# Mutations in a nanobody designed against kinase-associated lipoprotein B

Target, kinase-associated lipoprotein B from Bacillales (possibly a single domain): MNHAGFTAGSLVRASYKTGEYIGEVVEQSSPAKAAVKILAVVKHPKQGNLHHPDNPDVAFFHQRRALSYQEIALMPIETIRPYQGSVPDYHQSLQQALEADMEEMRRTIRFAEKCLAELEQLKKEY

Starting nanobody (VHH, 114 residues): QVQLQESGGGLVQAGGSLRLSCAASGSIGIIKFMGWYRQAPGKQREFVAISYGGKTTYAGSVKGRFTISRDNAKNTVYLQMNSLEPEDTAVYYCNVLHLLDQYWGQGTQVTVSA

The predicted pose of the binder on its target:
């Protein structure tokens, strides 16, 4: 849904390069993007190569940092939604988002290990 | 395509002053958002100050000591840093938001000795 017309000062939830944030609209700089001041981290950005997601064998596996507190970034309008709620402390939100991503990665590793174990069993049976 | 050149960093004793400059070239028109960030070793990059639309905003840790200003004719932003403390030691980065993109300088080192 097109959200043209977000007003300055509005609290929003928005995405930037796989990271998700709570922020304050500074202005809509164009029909496609709005300038948003970062207040908290909801989801930490993904690591690796954004052009080859989930591929560990890329030439450049990039470390991606979350946007900083009060950083102003251009956010795609289609990712911006109104936010109603309290704004958590930035530092606490960053730590929680990082830990959540780490837990998700550990779970993904465990899942992949289980899948491989089943396939190795099948290989023995074929 | 905007190119940024920071200057003015260096070594200074606590209580001293430095003035950083960042000139933007290759842009069409006046750049509306110009600002400064800094990163100390082993820490996350943090916001310092930004100038946009005739307004300025500062991080709480530098308010009252640092002043951002700009020269729109030169597309240049300045950071006057007074009453410097060792905790201000960092690489300072210029940042601009222009049209649909953001741009970062390569940074200038500021070191504040006790």
């Amino acid at each position: 849904m097109n959200h043209a017309g977000f007003t300055a000062g509005s609290l929003v939830r928005a995405s930037y390069k796989t990271g998700e944030y709570i922020g304050e609209v500074v202005e809509q700089s164009s029909p496609a993007k709005a300038a948003v001041k970062i207040l908290a981290v909801v989801k930490h950005p993904k690591q690796g190569n954004l052009h080859h997601p989930d591929n560990p064998d890329v030439a450049f596996f990039h470390q991606r940092r979350a946007l900083s507190y009060q950083e102003i970034a251009l956010m795609p309008i289609e990712t911006i939604r109104p936010y109603q709620g309290s704004v958590p402390d930035y530092h606490q939100s960053l730590q929680q988002a990082l830990e959540a991503d780490m837990e998700e990665m550990r779970r993904t590793i465990r899942f992949a290990e289980k899948c491989l174990a089943e396939l190795e069993q099948l290989k023995k049976e074929y | 395509q905007v190119q940024l050149q920071e200057s003015g960093g260096g070594l200074v004793q606590a209580g001293g002053s430095l003035r950083l400059s960042c000139a933007a070239s290759g842009s069409i028109g006046i750049i509306k958002f110009m600002g400064w960030y800094r990163q100390a070793p082993g820490k996350q990059r943090e916001f310092v100050a930004i100038s946009y639309g005739g307004k300025t905003t500062y991080a709480g840790s530098v308010k009252g000591r640092f002043t951002i200003s700009r020269d729109n004719a030169k597309n240049t932003v300045y950071l006057q840093m007074n009453s410097l403390e060792p905790e201000d030691t960092a690489v300072y980065y210029c940042n601009v938001l222009h049209l649909l993109d953001q741009y970062w300088g390569q940074g200038t080192q500021v070191t504040v000795s006790a």

The site lay mainly on the target's β-strands, where nonpolar Val26, Ala35, Ile72 and Leu74 were accompanied by Tyr16, Glu27, Ser29, Ser30, Lys33, Lys37, Gln70 and Glu71. It extended into the loop containing Gln63 and Ser68. The starting nanobody used both its CDR loops and its framework, with salt bridges from CDR1 Lys32 to target Glu27 and from framework Arg45 to target Glu71.

All structures and outcomes described here were computational predictions, and none was measured. Numbering is sequential along each chain and follows no antibody scheme. Every mutation was made in the nanobody, and each mutant was built on and compared with the running best.

## Phe33Asn + Tyr52Asp

Phe33 in CDR1 lay against target Val26, Glu27 and Ala35, and Tyr52 in CDR2 also covered Val26. With small polar residues in place of both rings, the mutant ranked lower and was dropped. It could not be reliably placed on the target. Loss of nonpolar cover over Val26 was a plausible cause, although the two mutations were not separated.

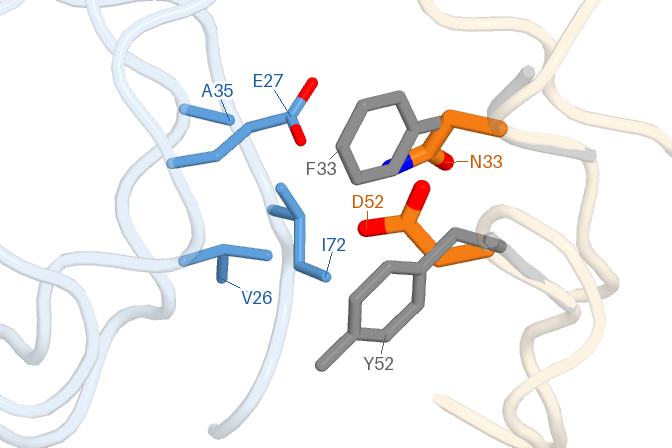
Phe33Asn + Tyr52Asp overlaid on the earlier pose near target Val26, Glu27 and Ala35, with old side chains gray, new ones orange and target residues blue. Throughout, dashed lines are the polar contacts of just the one model drawn; the text goes by what most predictions agree on, which may be fewer bonds.

## Ala59Leu + Asp101Tyr

Ala59 in CDR2 grazed target Gln70, and Asp101 in CDR3 grazed target Leu74. Enlarging both was predicted to be neutral, and the starting design was retained. Both contacts stayed marginal, suggesting positions at the rim of the interface, although binder Gln102 gained a hydrogen bond to target Glu71.

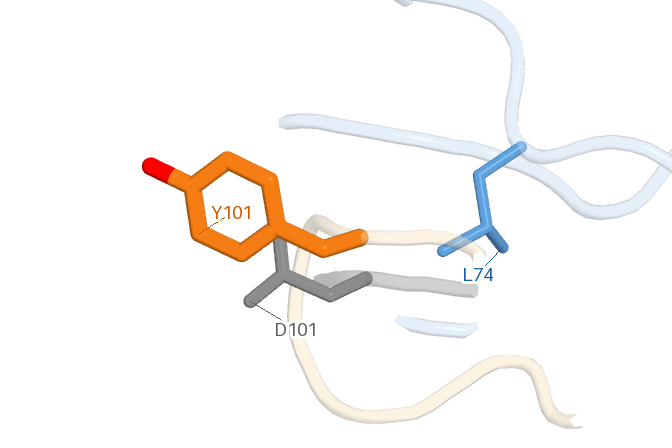
Asp101Tyr beside target Leu74.

## Phe33Ile

The Phe33 ring, which spanned target Val26, Glu27 and Ala35, was exchanged for a smaller, β-branched side chain. This mutant scored far above the start and became the running best.

Ile33 kept only the Glu27 contact, but the framework contacts shifted. Binder Tyr37 hydrogen-bonded to target Glu71 instead of the Ile72 backbone, and binder Gln44 left target Ala66 and Tyr90 for Gln63 and Arg65. Local packing did not explain the gain, which may have reflected a reseating of the nanobody.

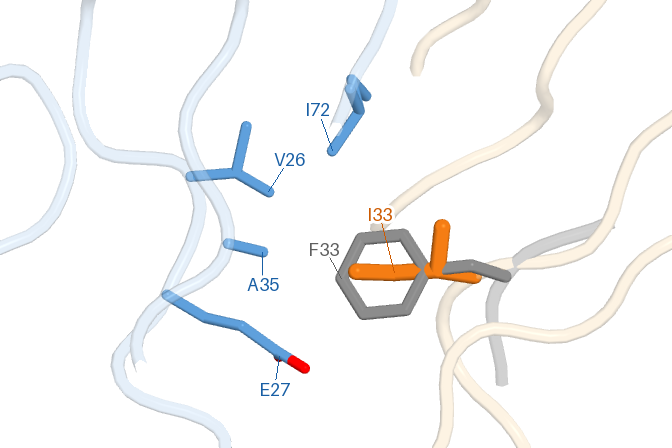
Phe33Ile with target Val26, Glu27, Ala35 and Ile72.

## Ile50Met + Leu99Phe

Ile50 in CDR2 rested on target Glu71 and Ile72, while Leu99 in CDR3 hydrogen-bonded through its backbone to target Ser29. The mutant came out about level and was not kept. Met50 still met Ile72, and Phe99 preserved the backbone bond, so these hydrophobic replacements probably did much the same work.

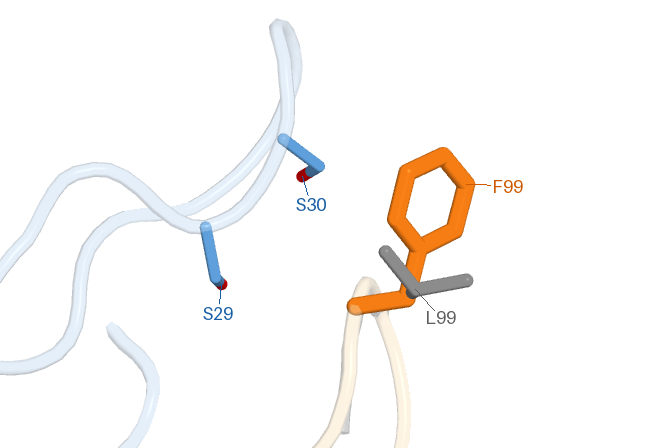
Leu99Phe beside target Ser29 and Ser30.

## Leu100Asp

Leu100 in CDR3 leaned on target Ser30 and Lys33, and its backbone hydrogen-bonded to Lys33. Introducing a carboxylate left the ranking essentially unchanged, and leucine stayed. Asp100 retained the backbone bond and replaced the packing with a hydrogen bond to Ser30, while binder Leu97 lost contact with target Ala73. Gains and losses apparently balanced.

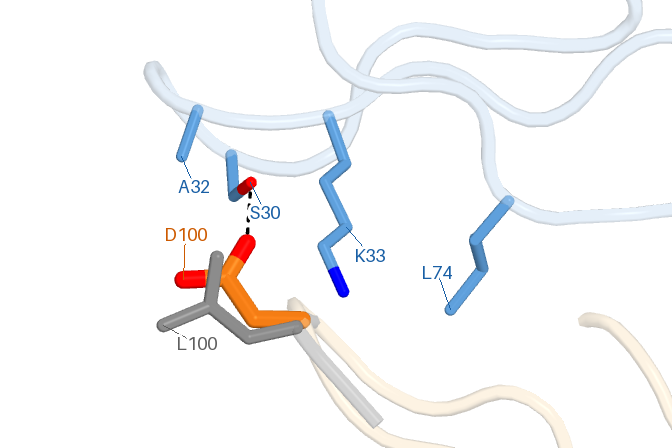
Leu100Asp with target Ser30, Ala32 and Lys33.

## Leu99Asn + Leu100Met

The adjacent leucines, which engaged target Ser29, Ser30 and Lys33, were changed to an amide and a flexible thioether. The pair was predicted to be neutral and was set aside. Asn99 had no stable partner, Met100 kept only its packing against Ser30, and binder Leu97 again lost target Ala73. The two lost backbone bonds seemed dispensable in this background.

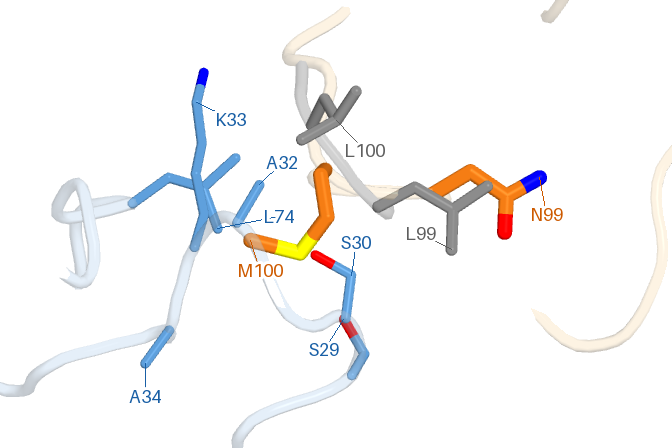
Leu99Asn + Leu100Met near target Ser29, Ser30 and Lys33.

## Leu99Tyr + Leu100Asp

The same leucines, facing target Ser29, Ser30 and Lys33, became an aromatic and an acidic residue. The mutant ranked alongside the running best without replacing it. Tyr99 only brushed target Ser29, Ser30 and Leu74, Asp100 held the backbone bond to Lys33, and binder Leu97 lost target Ala73. This stretch of CDR3 appeared to accept varied chemistry.

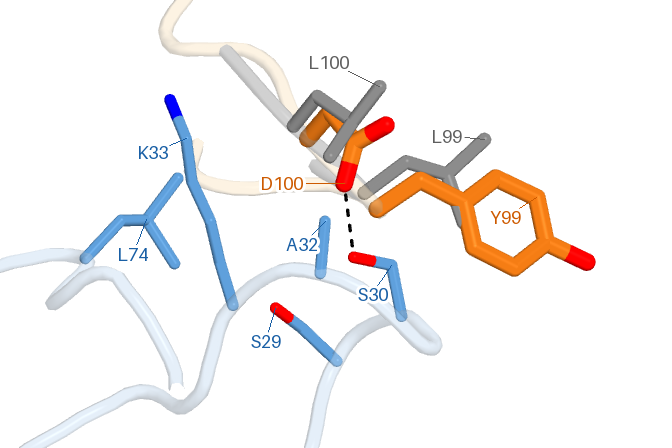
Leu99Tyr + Leu100Asp near target Ser29, Ser30, Lys33 and Leu74.

## Ile33Leu + Thr57Ser

Ile33 touched target Glu27, while Thr57 in CDR2 lay against target Gln70 and hydrogen-bonded to its backbone and side chain. The mutant came out far behind in the prediction, with no dependable binding geometry. Both mutations were chemically conservative but removed β-branching, so side-chain shape may have mattered at either position.

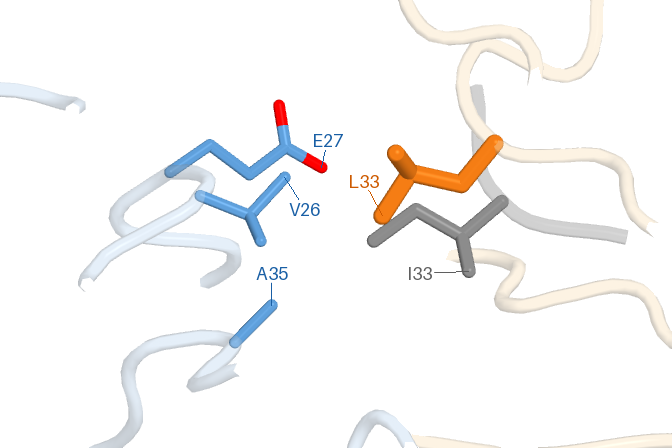
Ile33Leu with target Val26, Glu27 and Ala35.

## Thr57Gln + Leu99Arg

Thr57, bonded to target Gln70, was lengthened to glutamine, and Leu99, whose backbone met target Ser29, was given a positive charge. The result ranked far lower, and its placement was uncertain. Glutamine may have been too long for the threonine's bonds, though arginine near target Lys33 could also have contributed.

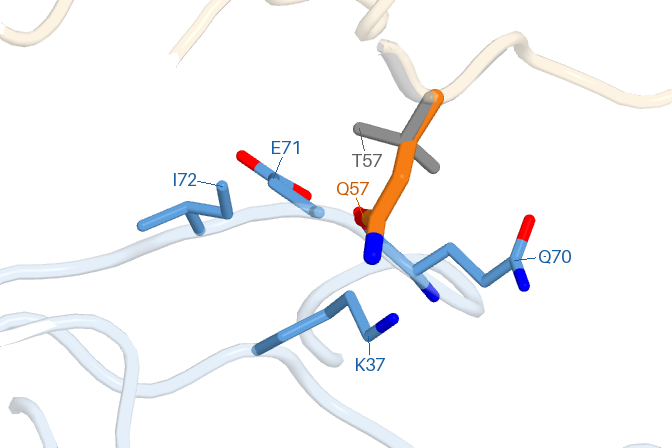
Thr57Gln overlaid on the earlier pose near target Lys37, Gln70 and Ile72.

## Ile33Arg + Asp101Leu

Ile33 contacted target Glu27, and Asp101 lay at the edge of target Leu74. Adding a positive charge at the first and removing a negative one at the second was predicted to be strongly deleterious. No reliable complex emerged to support a salt bridge with Glu27. Arginine may have suited the nonpolar surroundings poorly, but its effect was not isolated.

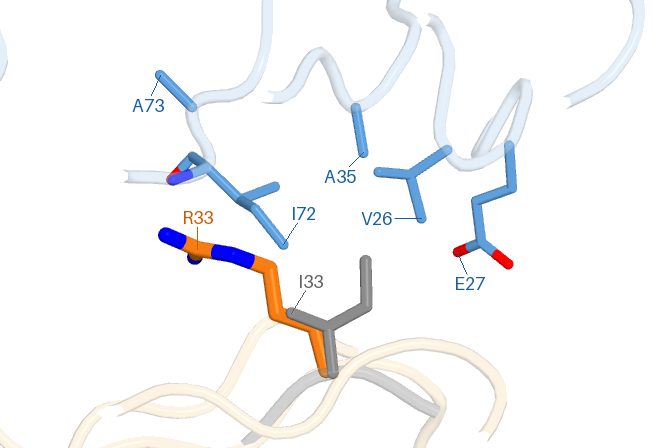
Ile33Arg overlaid on the earlier pose near target Val26, Glu27, Ala35 and Ile72.

## Thr57Leu + Leu99Gly

This mutant removed the hydroxyl of Thr57, the partner of target Gln70, and the side chain of Leu99, next to target Ser29. It scored far below the running best, and its contacts could not be assigned with confidence. Lost hydrogen bonding at position 57 and a more flexible CDR3 were both possible causes.

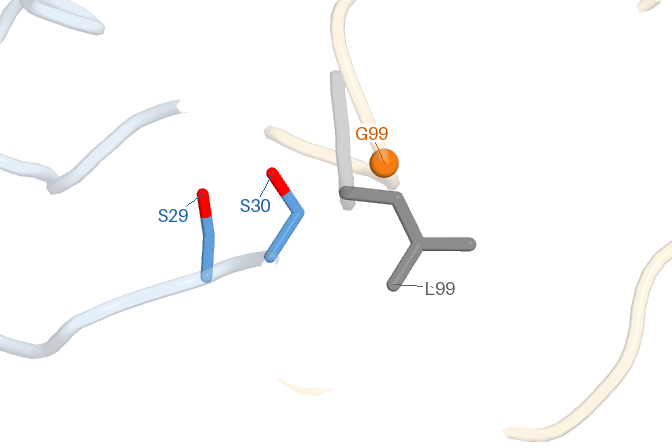
Leu99Gly beside target Ser29 and Ser30.

## Thr57Asn

Thr57, with its bonds to the backbone and side chain of target Gln70, was changed alone to a small amide. The mutant ranked lower, leaving Phe33Ile as the running best. Asn57 kept the packing and the bond to the Gln70 backbone but lost the bond to its side chain. Binder Ile50 also lost target Glu71, while binder Phe47 gained target Ser68. Threonine probably fitted Gln70 in a way that polarity alone could not reproduce.

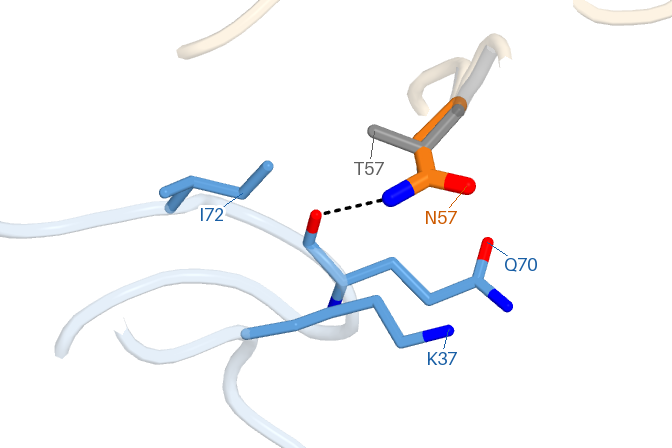
Thr57Asn with target Lys37, Gln70 and Ile72.

## Leu100Asp + Gln102Glu

Leu100 rested on target Ser30 and Lys33, whereas Gln102 in CDR3 only skimmed target Tyr16 and Leu74. With both made acidic, the mutant came out ahead in the prediction, and both mutations were carried forward.

Asp100 hydrogen-bonded to Ser30 and kept its backbone bond to Lys33, and Glu102 formed a hydrogen bond to Tyr16. Because Leu100Asp alone had been neutral, the gain pointed to Gln102Glu, at least in the presence of Asp100. A likely reason was that a carboxylate accepts a tyrosine hydrogen bond more readily than an amide does.

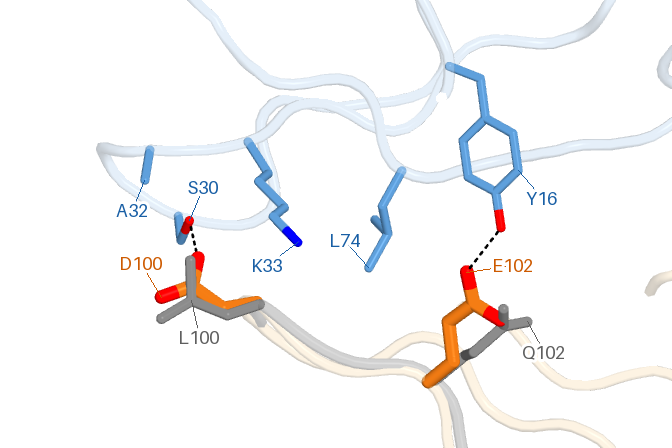
Leu100Asp + Gln102Glu with target Tyr16, Ser30, Lys33 and Leu74.

## Leu99Asn

Leu99, still bonded through its backbone to target Ser29, was made polar in the new background. This was predicted to be deleterious, and leucine was retained. The Ser29 bond survived and binder Asp100 gained packing against target Lys33, but binder Glu102 lost its bond to target Tyr16. Asn99 had been tolerated alongside Met100, when that bond was absent, so its cost here may have come from disturbing the loop that positioned Glu102.

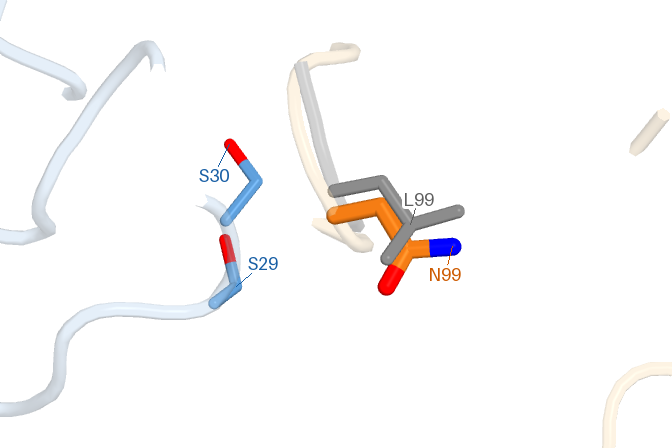
Leu99Asn beside target Ser29 and Ser30.

## Tyr52Met

Tyr52 covered target Val26 and Ile72 and hydrogen-bonded to target Lys37. The methionine mutant ranked far lower. Met52 reached only Val26, and binder Tyr37 and Gln44 gave up their bonds to target Glu71 and Gln63, returning to the backbones of Ile72 and Ala66. The broad ring and its hydroxyl probably helped seat the whole nanobody, consistent with the earlier mutant containing Tyr52Asp.

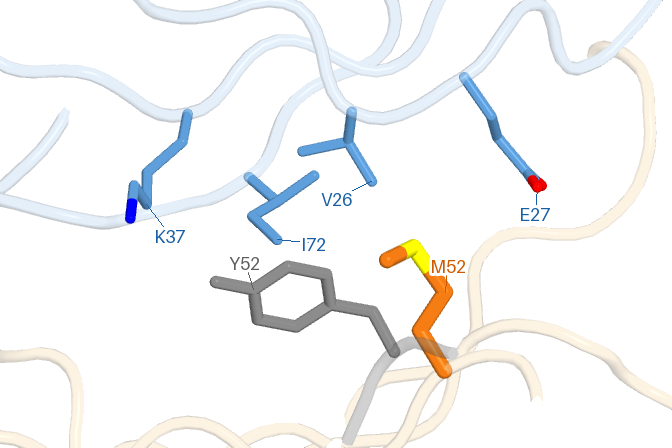
Tyr52Met with target Val26, Lys37 and Ile72.

## Ile50Gly + Leu97Gln

Ile50 sat on target Glu71 and Ile72, and Leu97 in CDR3 lay across target Ile72, Ala73 and Leu74. Removing one side chain and making the other polar put the mutant far behind in the prediction, without a well-defined pose. Together, the mutations probably stripped hydrophobic cover from Ile72.

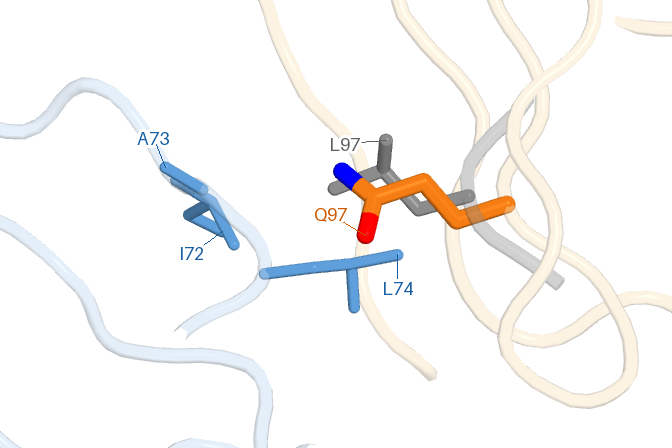
Leu97Gln overlaid on the earlier pose near target Ile72, Ala73 and Leu74.

## Leu97Lys + Leu99Asp

Opposite charges replaced Leu97, which covered target Ile72 through Leu74, and Leu99, which bonded to target Ser29. The mutant scored far below the running best. Lys97 formed a salt bridge with target Glu71, and Asp99 made only glancing contacts. Binder Ile33, Asp100 and Glu102 lost interactions with target Glu27, Lys33 and Tyr16, respectively. The new ion pair apparently could not offset the lost packing and hydrogen bonds.

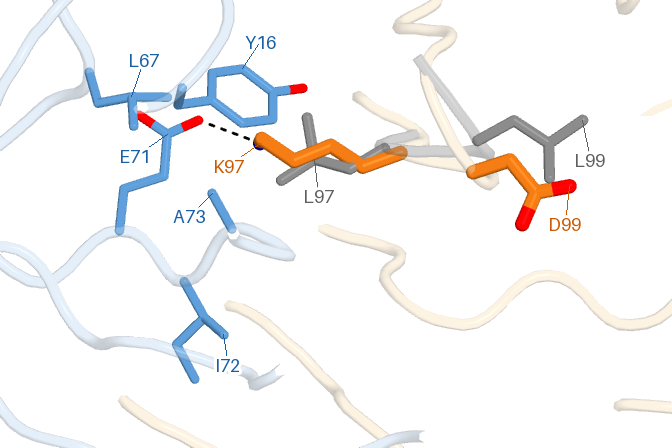
Leu97Lys + Leu99Asp near target Tyr16, Glu71 and Ile72, with the old binder overlaid on the new pose.

## Ile28Asp + Ile33Phe

Ile28 in CDR1 had no persistent contact with the target, and Ile33, here returned to its starting identity, touched target Glu27. The mutant ranked higher and became the running best.

Asp28 also lacked a steady partner, while Phe33 spread across target Val26, Glu27, Ala35 and Ile72. Binder Phe47 and Asp100 gained packing against target Ser68 and Lys33, respectively. Binder Gln44 traded its hydrogen bonds with target Gln63 for packing, and binder Ile50 lost target Glu71. Wider nonpolar coverage may have helped, but isoleucine had been strongly favored in the starting background. Either that preference depended on the other mutations, or Asp28 contributed in a way the contacts did not reveal.

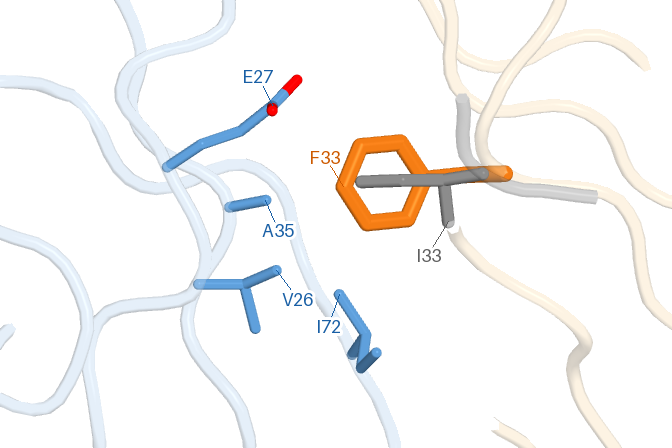
Ile33Phe with target Val26, Glu27, Ala35 and Ile72.

## Thr57His + Asp101Ile

Thr57 lay against target Gln70 and bonded to its backbone, while Asp101 remained at the fringe of target Leu74. The pair was predicted to be strongly deleterious and was dropped. His57 touched target Lys37 and Gln70 and bonded to the Gln70 side chain instead of its backbone. CDR3 lost its hydrogen bonds to target Ser29, Lys33 and Tyr16. Either the bulkier histidine or the loss of Asp101 could have displaced that loop.

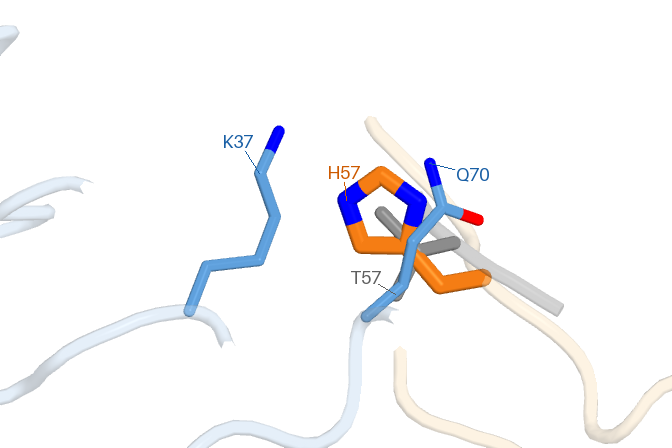
Thr57His with target Lys37 and Gln70.

## Ile28Asp + Leu100Asp + Gln102Glu

The overall best design carried these three net mutations, with position 33 restored to phenylalanine. It ranked far higher than the start, and its interface was predicted with confidence.

Final nanobody: QVQLQESGGGLVQAGGSLRLSCAASGSDGIIKFMGWYRQAPGKQREFVAISYGGKTTYAGSVKGRFTISRDNAKNTVYLQMNSLEPEDTAVYYCNVLHLDDEYWGQGTQVTVSA

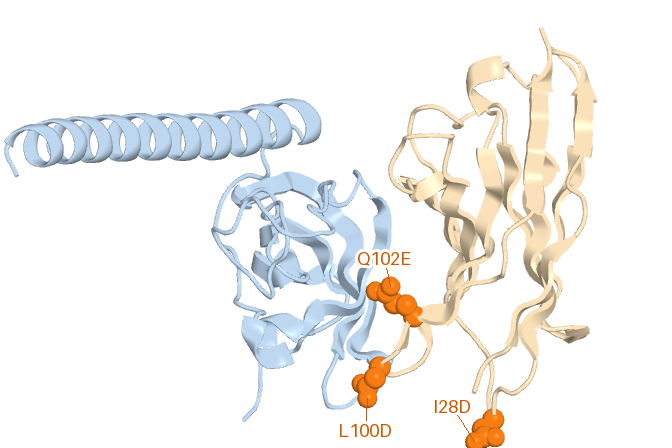
The final complex, with the target pale blue, the binder pale orange and the side chains that differ from the start as orange spheres.

The predictions favored a binder that covered target Val26, Ile72 and Leu74 with hydrophobic side chains: tyrosine at position 52, leucine at 97, and isoleucine or possibly methionine at 50. Position 33 suited phenylalanine or isoleucine, depending on the background. Around this patch they favored well-fitted polar contacts, particularly compact Thr57 against target Gln70 and acidic Glu102 against target Tyr16, accompanied by Asp100 at target Ser30 and Lys33. Binder Lys32, Tyr37, Gln44 and Phe47 also formed part of the interface but were never varied.

Positions 59 and 100 tolerated the replacements tried, whereas tolerance at 99 depended on context and that at 101 remained unresolved. The predictions disfavored replacing Tyr52 or Thr57. They also disfavored mutants with polar or charged residues at 33 or 97, even when a salt bridge formed, although those residues were only examined alongside a second mutation.